The target is a DNA methyltransferase from Cellvibrionaceae, possibly a single domain of it.

Target sequence: MTLPSSLAPFSQRVITLLQSVPYGRVATYGAIAAAAGSPRAARQVVRLLHACSDKYQLPWHRIVNRDGEIVLSDEASRWRQARLLEAEGVSVDARGRVDLPRFGWQPPG

Starting minibinder sequence: SEEEFLAAFSSILESMSLEELERFYNAFLAALPQSDDDGGGEDERVLRLEIRMLKIFVEVYEEKEAAAAQ

In silico complex, binder last:
Amino acid sequence: MTLPSSLAPFSQRVITLLQSVPYGRVATYGAIAAAAGSPRAARQVVRLLHACSDKYQLPWHRIVNRDGEIVLSDEASRWRQARLLEAEGVSVDARGRVDLPRFGWQPPG
Amino acid sequence: SEEEFLAAFSSILESMSLEELERFYNAFLAALPQSDDDGGGEDERVLRLEIRMLKIFVEVYEEKEAAAAQ
């Protein structure tokens, strides 16, 4: 747990779910939002991931949008993600996209 | 400027108690636009500013929480 339990419970559920994405798998921002109890709040997951990633050592490279790409990325971040994912056995295509049918993970809930 | 805004925002948060910060956080999150759009097609500048504000909040909150626990 990375945020105090007295703060918004949705934020805590999101952080916990982000920390739980398995090695060698990816999840979408929308799937995390739905599992945290607010299926229409994918953008909030984006905000929390980027705001908390460094602080709580979140596996940001394993979180992608519905097209299989990271959000708010520059060229260096896309390159770094691809290297991290390929080291985990997750293929990244020439456009920087992950094959969600193959590598996608559905969070519990 | 954005830097002056963020400095003022930080100063305001630093003046708050933990209880005030918790209420502010909940109100701030509730005010942010909710969307199932996961990052395509909106003004990235606004989204990046929102993220910077959240980073500042988390840092201030944790510093105050740590100080209160001593």

All structures and outcomes here are computed predictions, plausible but never verified by measurement.

## Round 1: Glu42

Does mutating the binder's Glu42 to Asp retain, exceed or fall short of the binding of the starting design, our template? It is predicted to retain it. This loop glutamate forms a salt bridge with the target's Arg43, whereas the shorter aspartate finds no lasting partner. The bridge itself therefore seems dispensable, at least while the negative charge remains. The template stays as it is.

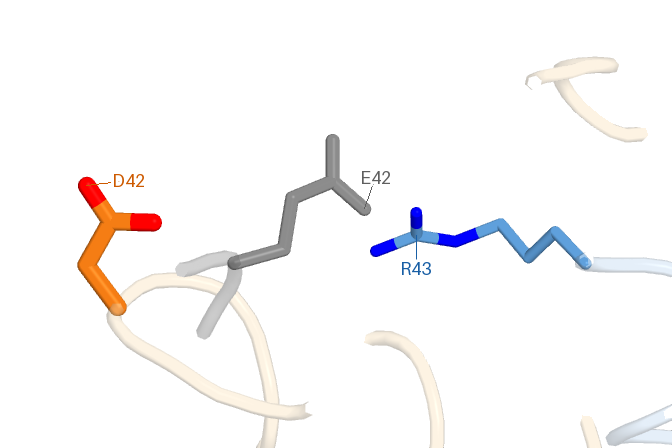
Glu42 to Asp beside the target's Arg43, with the old side chain in gray, the new one in orange and the target in blue. These views use one predicted model apiece and draw its polar contacts as dashes; a bond that most other predictions lack is treated as absent in the text.

## Round 2: Glu22

If the template acquires Glu22 to Ser, which way does predicted binding move? Probably nowhere. In helix 2, Glu22 hydrogen-bonds to the target's Ser6 and rests against its Leu7. Serine only grazes Leu7, and the binder's Asn26 also loses its hydrogen bond to the target's Ala8 backbone. These polar contacts apparently contribute little, perhaps because water can replace them. We keep Glu22.

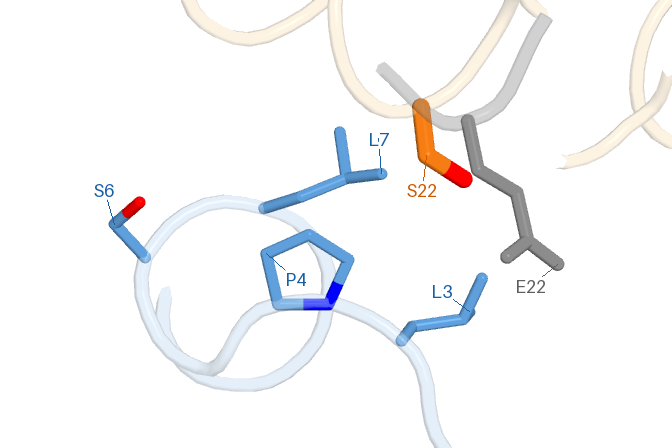
Glu22 to Ser, with the target's Leu3, Pro4, Ser6 and Leu7.

## Round 3: Ser35 and Leu47

If Ser35 to Ala and Leu47 to Phe are the only differences from the template, does binding remain the same? No, it is predicted to decrease. In helix 3, Leu47 touches the target's Arg43, Arg47 and Leu72. Phenylalanine trades Leu72 for the target's Val46, and the binder's Glu44 loses Leu72 too. The loop, now carrying Ala35, gives up its backbone hydrogen bonds to the target's Arg40. Either mutation could be responsible, and neither is kept.

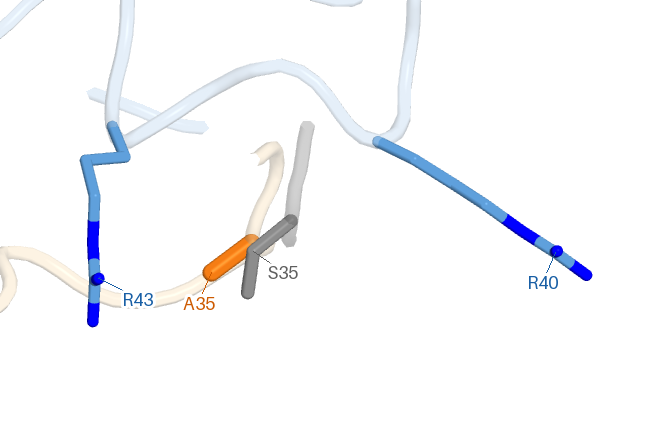
Ser35 to Ala, with the target's Arg40 and Arg43.

## Round 4: Leu47 and Tyr61

Are Leu47 to Ile and Tyr61 to Gln likely to make the binder stickier? No, it is predicted to be far less sticky, with no reliable placement on the target. Both sit in helix 3. Isoleucine branches nearer the backbone and may fit poorly among the target's Arg43, Arg47 and Leu72, while glutamine removes the ring that lies against the target's Pro4. We cannot separate these effects, and the template stands.

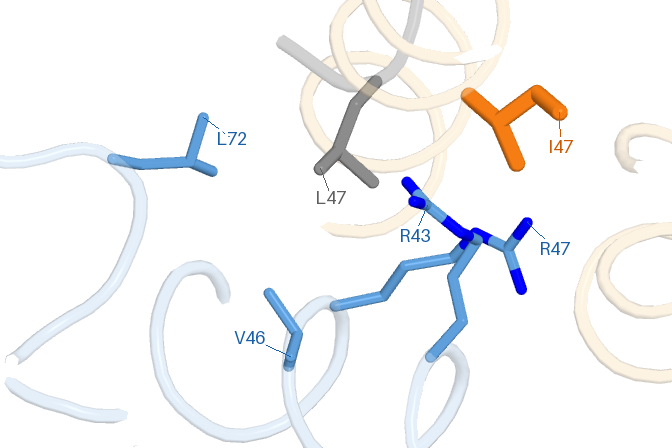
Leu47 to Ile, with the variant laid onto the earlier design's pose beside the target's Arg43, Val46, Arg47 and Leu72.

## Round 5: Ile51

Does a variant with Ile51 to Arg match, surpass or trail the template? Its predicted binding trails far behind. Ile51, in helix 3, nestles against the target's Arg47, His50 and Ala51; with arginine, no convincing complex emerges. A long, positive side chain plausibly disrupts that packing and is repelled by Arg47. Isoleucine stays.

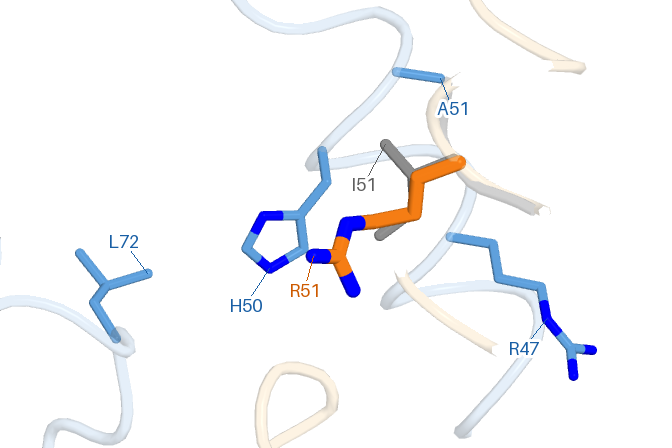
Ile51 to Arg, with the target's Arg47, His50, Ala51 and Leu72.

## Round 6: Ser35 and Glu50

Suppose the template takes on Ser35 to Gly and Glu50 to Arg: where does binding go? Sharply downward, by prediction, and the binder's position becomes uncertain. Glu50 in helix 3 forms a salt bridge with the target's Arg47, so reversing its charge could turn attraction into repulsion. Glycine may also loosen the loop that pairs with the target's backbone. The blame cannot be divided, and both mutations are dropped.

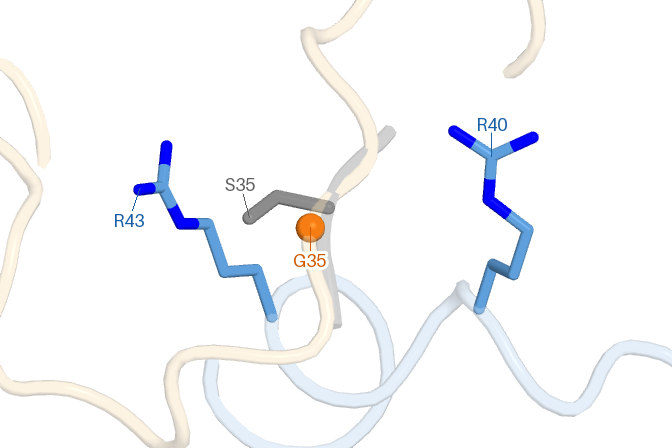
Ser35 to Gly, with the target's Arg40 and Arg43.

## Round 7: Leu54

With Leu54 to Gln as the sole change, does binding hold steady? No, it is expected to fall. This helix 3 leucine lies against the target's Arg47 and Ala51, and glutamine keeps only Ala51. Helix 2 also loses hydrogen bonds to the target's Ala8 and Ser11, although the binder's Glu50 gains a salt bridge to the target's Arg43. A polar amide seems a poor substitute for leucine's nonpolar surface, and the template is unchanged.

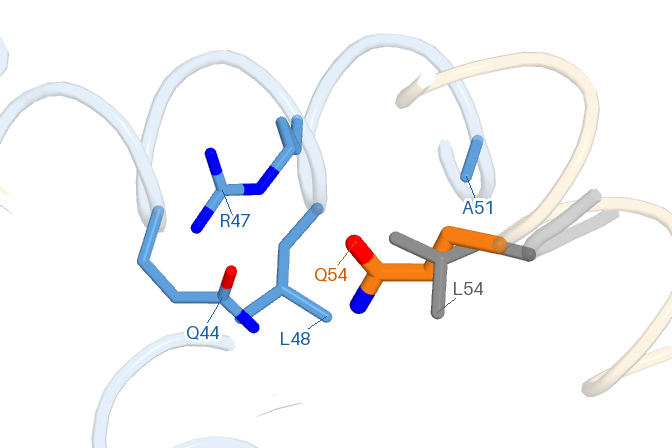
Leu54 to Gln, with the target's Gln44, Arg47, Leu48 and Ala51.

## Round 8: Ile51

Should Ile51 to Asn give the binder a firmer grip? No, the predicted grip is much weaker. Isoleucine's packing against the target's Arg47, His50 and Ala51 gives way to a complex too uncertain to interpret. Since a small neutral amide and a long charged arginine both fare badly, this position probably needs hydrophobic bulk. We keep Ile51.

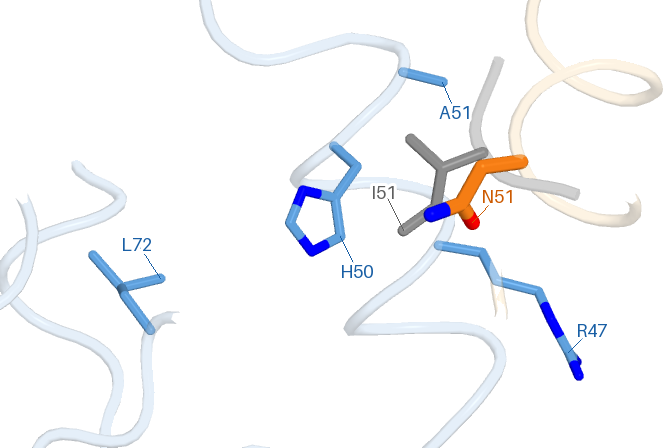
Ile51 to Asn, with the target's Arg47, His50, Ala51 and Leu72.

## Round 9: Tyr25 and Ser35

Do Tyr25 to His and Ser35 to Val together preserve, raise or lower binding? They lower predicted binding greatly, leaving no dependable bound arrangement. Tyr25 in helix 2 covers the target's Leu7 and Ala8 and hydrogen-bonds to its Ser11, which the shorter histidine may not reach. Branched valine could distort the loop beside the target's Arg40 and Arg43. Neither explanation is tested alone, and neither mutation goes forward.

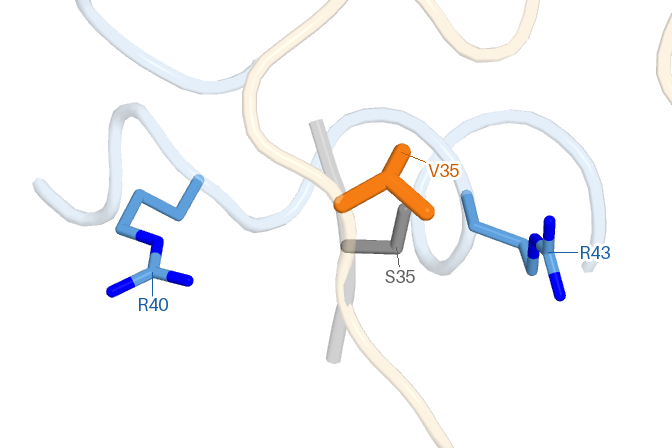
Ser35 to Val, with the target's Arg40 and Arg43.

## Round 10: Leu29

If we give the template Leu29 to Phe, in which direction does binding shift? Upward, the prediction says. Either residue at this helix 2 position hydrogen-bonds through its backbone to the target's Gln44, so its own contacts do not explain the gain. Elsewhere, the binder's Glu22 and Gln34 settle against the target's Ser6 and Ala41 respectively, suggesting that the ring subtly reseats the binder. Phe29 enters the template.

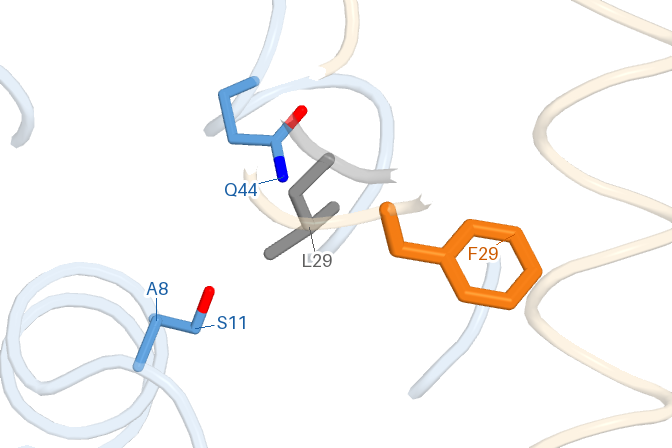
Leu29 to Phe, with the target's Ala8, Ser11 and Gln44.

## Round 11: Leu32

Is binding the same when only Leu32 to Lys distinguishes the variant from the template? No, modelled binding declines. The loop leucine leans on the target's Arg47, while lysine merely brushes its Gln44. Backbone hydrogen bonds from the binder's Phe29, Pro33 and Ser35 to the target's Gln44, Arg47 and Ala42 also disappear. A positive charge near Arg47 may push this whole stretch out of place. Leu32 remains.

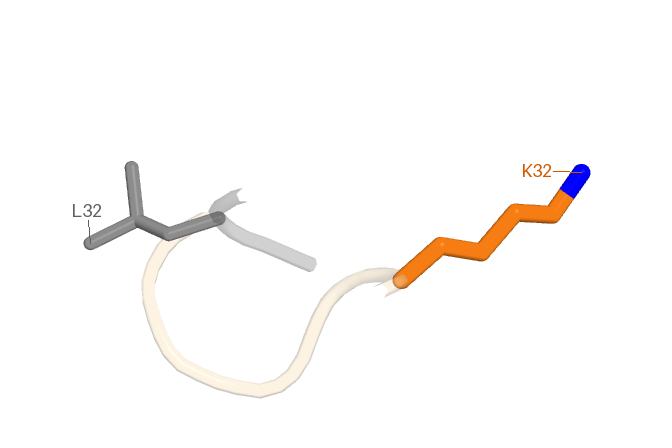
Leu32 to Lys, with the old binder laid onto the new pose and no target residue near enough to draw.

## Round 12: Asn26

Is Asn26 to Ala likely to make the binder cling more tightly? Yes, tighter binding is predicted. Asn26 in helix 2 hydrogen-bonds to the target's Ala8 backbone, and alanine makes no persistent contact. Helix 2 sheds some packing, but the binder's Phe57 and Val58 in helix 3 pick up the target's Leu7 and Leu3 respectively. That hydrophobic contact may be worth more than what is lost. Ala26 is carried forward.

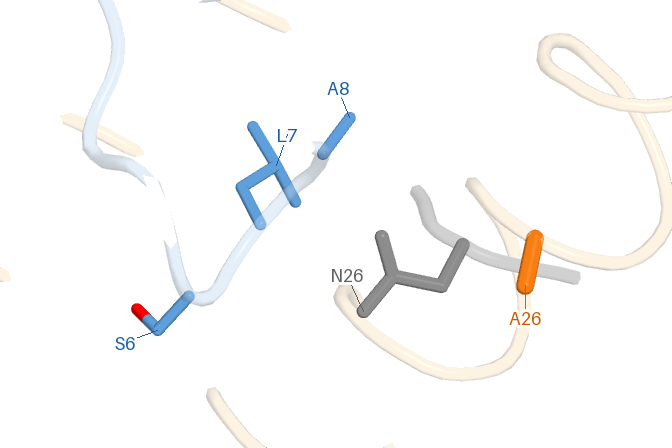
Asn26 to Ala, with the target's Ser6, Leu7 and Ala8.

## Round 13: Asp38

Does the Asp38 to Ala variant equal, exceed or fall short of the template? It exceeds it in computed binding. The loop aspartate touches the target's Tyr29 and Asn65 and hydrogen-bonds to its Arg66 backbone. Alanine keeps only Tyr29, and the binder's Asp37 loses its salt bridge to the target's Arg43. These losses do not account for an improvement; possibly alanine avoids the cost of stripping water from a charge. The template adopts Ala38.

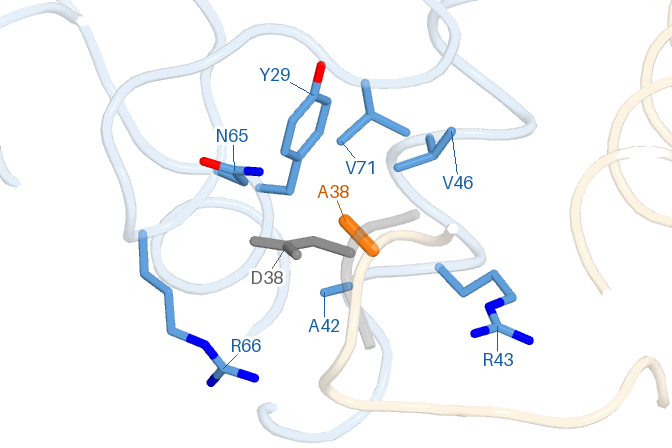
Asp38 to Ala, with target residues including Tyr29, Arg43, Asn65 and Arg66.

## Round 14: Val58

Imagine the template with Val58 to Ala: which way does binding move? Steeply downward, in the prediction. From helix 3, valine contacts the target's Leu3 and Lys55, whereas alanine scarcely reaches Leu3. The binder's Glu62 also lets go of the target's Tyr56. Trimming valine probably leaves a gap beneath this end of the helix, and we retain Val58.

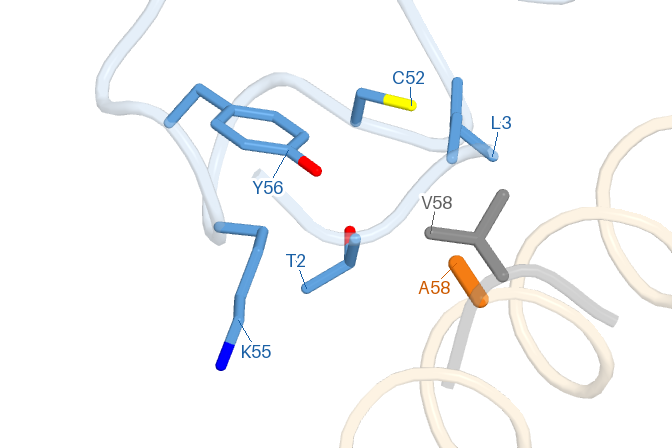
Val58 to Ala, with the target's Thr2, Leu3, Cys52, Lys55 and Tyr56.

## Round 15: Leu54

If Leu54 to Trp is the only mutation, does binding stay level? No, a large drop is predicted. Leucine now sits against the target's Arg47, Leu48 and Ala51, and tryptophan touches all of these plus Gln44. However, the binder's Glu50, Phe57 and Val58 lose their packing against the target's Arg47, Leu7 and Leu3 respectively. The bulky ring may gain its own contact by wedging its neighbours away. It is not adopted.

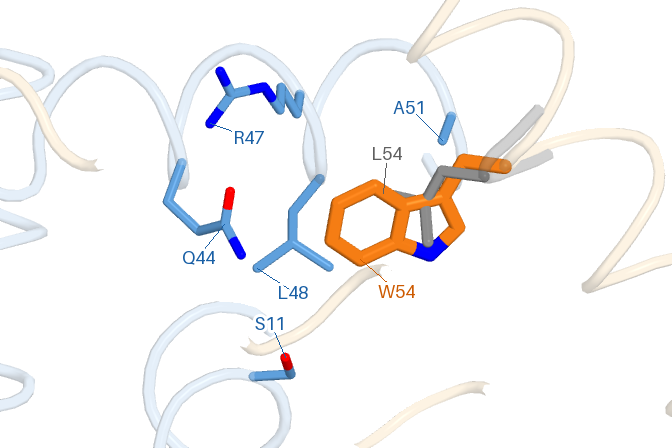
Leu54 to Trp, with the target's Ser11, Gln44, Arg47, Leu48 and Ala51.

## Round 16: Leu54

Might Leu54 to Phe make the binder stickier? No, it is modelled as much less sticky. Phenylalanine keeps the target's Leu48 and Ala51 but loses Arg47, and the binder's Phe29 no longer hydrogen-bonds to the target's Gln44. Taken with glutamine and tryptophan, this suggests that the site needs leucine's shape as well as its hydrophobicity. Leu54 stays in the template.

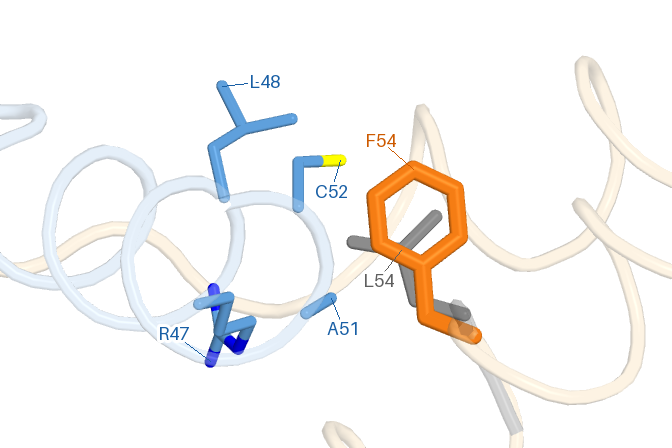
Leu54 to Phe, with the target's Arg47, Leu48, Ala51 and Cys52.

## Round 17: Gln34 and Glu62

With Gln34 to Asp and Glu62 to Leu, does the binder match, surpass or trail the template? Its predicted binding surpasses it. In the loop, Gln34 touches only the target's Ala41. Aspartate adds packing against the target's Arg43 and Gln44 and hydrogen bonds to the backbone of Ala42, Arg43 and Gln44. These residues begin a helix, where exposed backbone NH groups typically welcome a negative charge.

In helix 3, Leu62 gives up glutamate's salt bridge to the target's Lys55 and its contacts with Tyr56, lying instead against Pro4 while still touching Lys55. The binder's own Lys55 gains a salt bridge to the target's Asp54. Either mutation may drive the improvement, and both join the template.

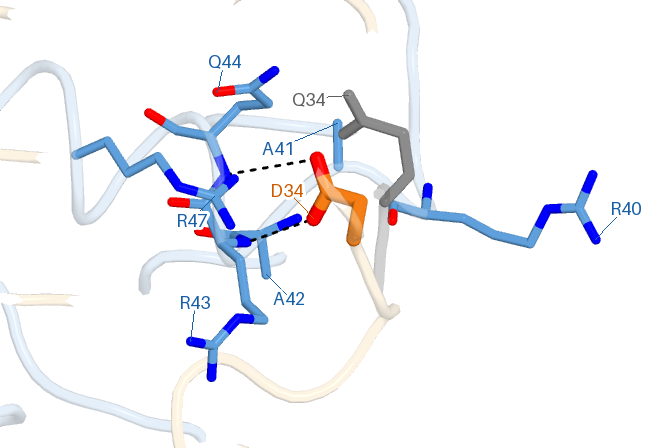
Gln34 to Asp, with the target's Arg40, Ala41, Ala42, Arg43, Gln44 and Arg47.

## Round 18: Glu42

Where does binding head if the template acquires Glu42 to Asn? Downward, according to the prediction. The loop loses its salt bridge to the target's Arg43, and the binder's Asp34 stops packing against the target's Gln44. Aspartate at position 42 also forfeits the bridge, without apparent cost, so the negative charge may be what matters, though the templates differ. Glu42 is kept.

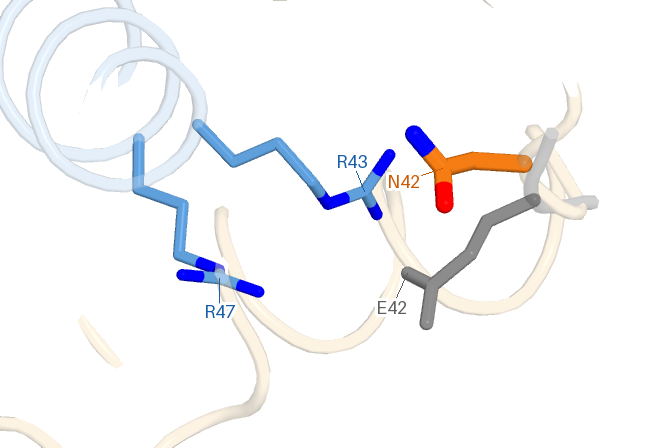
Glu42 to Asn, with the target's Arg43 and Arg47.

## What the target wants

The best design combines Asn26 to Ala, Leu29 to Phe, Gln34 to Asp, Asp38 to Ala and Glu62 to Leu, and is predicted to bind far better than the start.

Final sequence: SEEEFLAAFSSILESMSLEELERFYAAFFAALPDSDDAGGGEDERVLRLEIRMLKIFVEVYLEKEAAAAQ

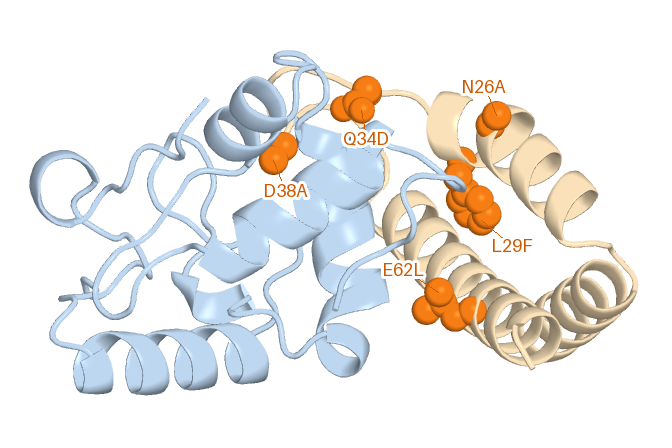
The whole final complex, with the target pale blue, the binder pale orange and side chains that differ from the start as orange spheres.

The predictions favor a closely fitted aliphatic face on the binder's helix 3, with Ile51 and Leu54 against the target's Arg47 and Ala51, and Val58 against its Leu3. Near the target's arginines, they favor a binder with nonpolar Leu32 and an acidic residue at 42. Phenylalanine is preferred at binder position 29, alanine at 26 and 38, and Asp34 and Leu62 as a pair. The binder's Tyr25, Ser35, Leu47, Glu50 and Tyr61 seem prudent to keep, though none is tested alone.

The same predictions argue against polar side chains at 51 and 54, aromatic rings at 54, a smaller residue at 58, and positive charges facing the target's Arg47.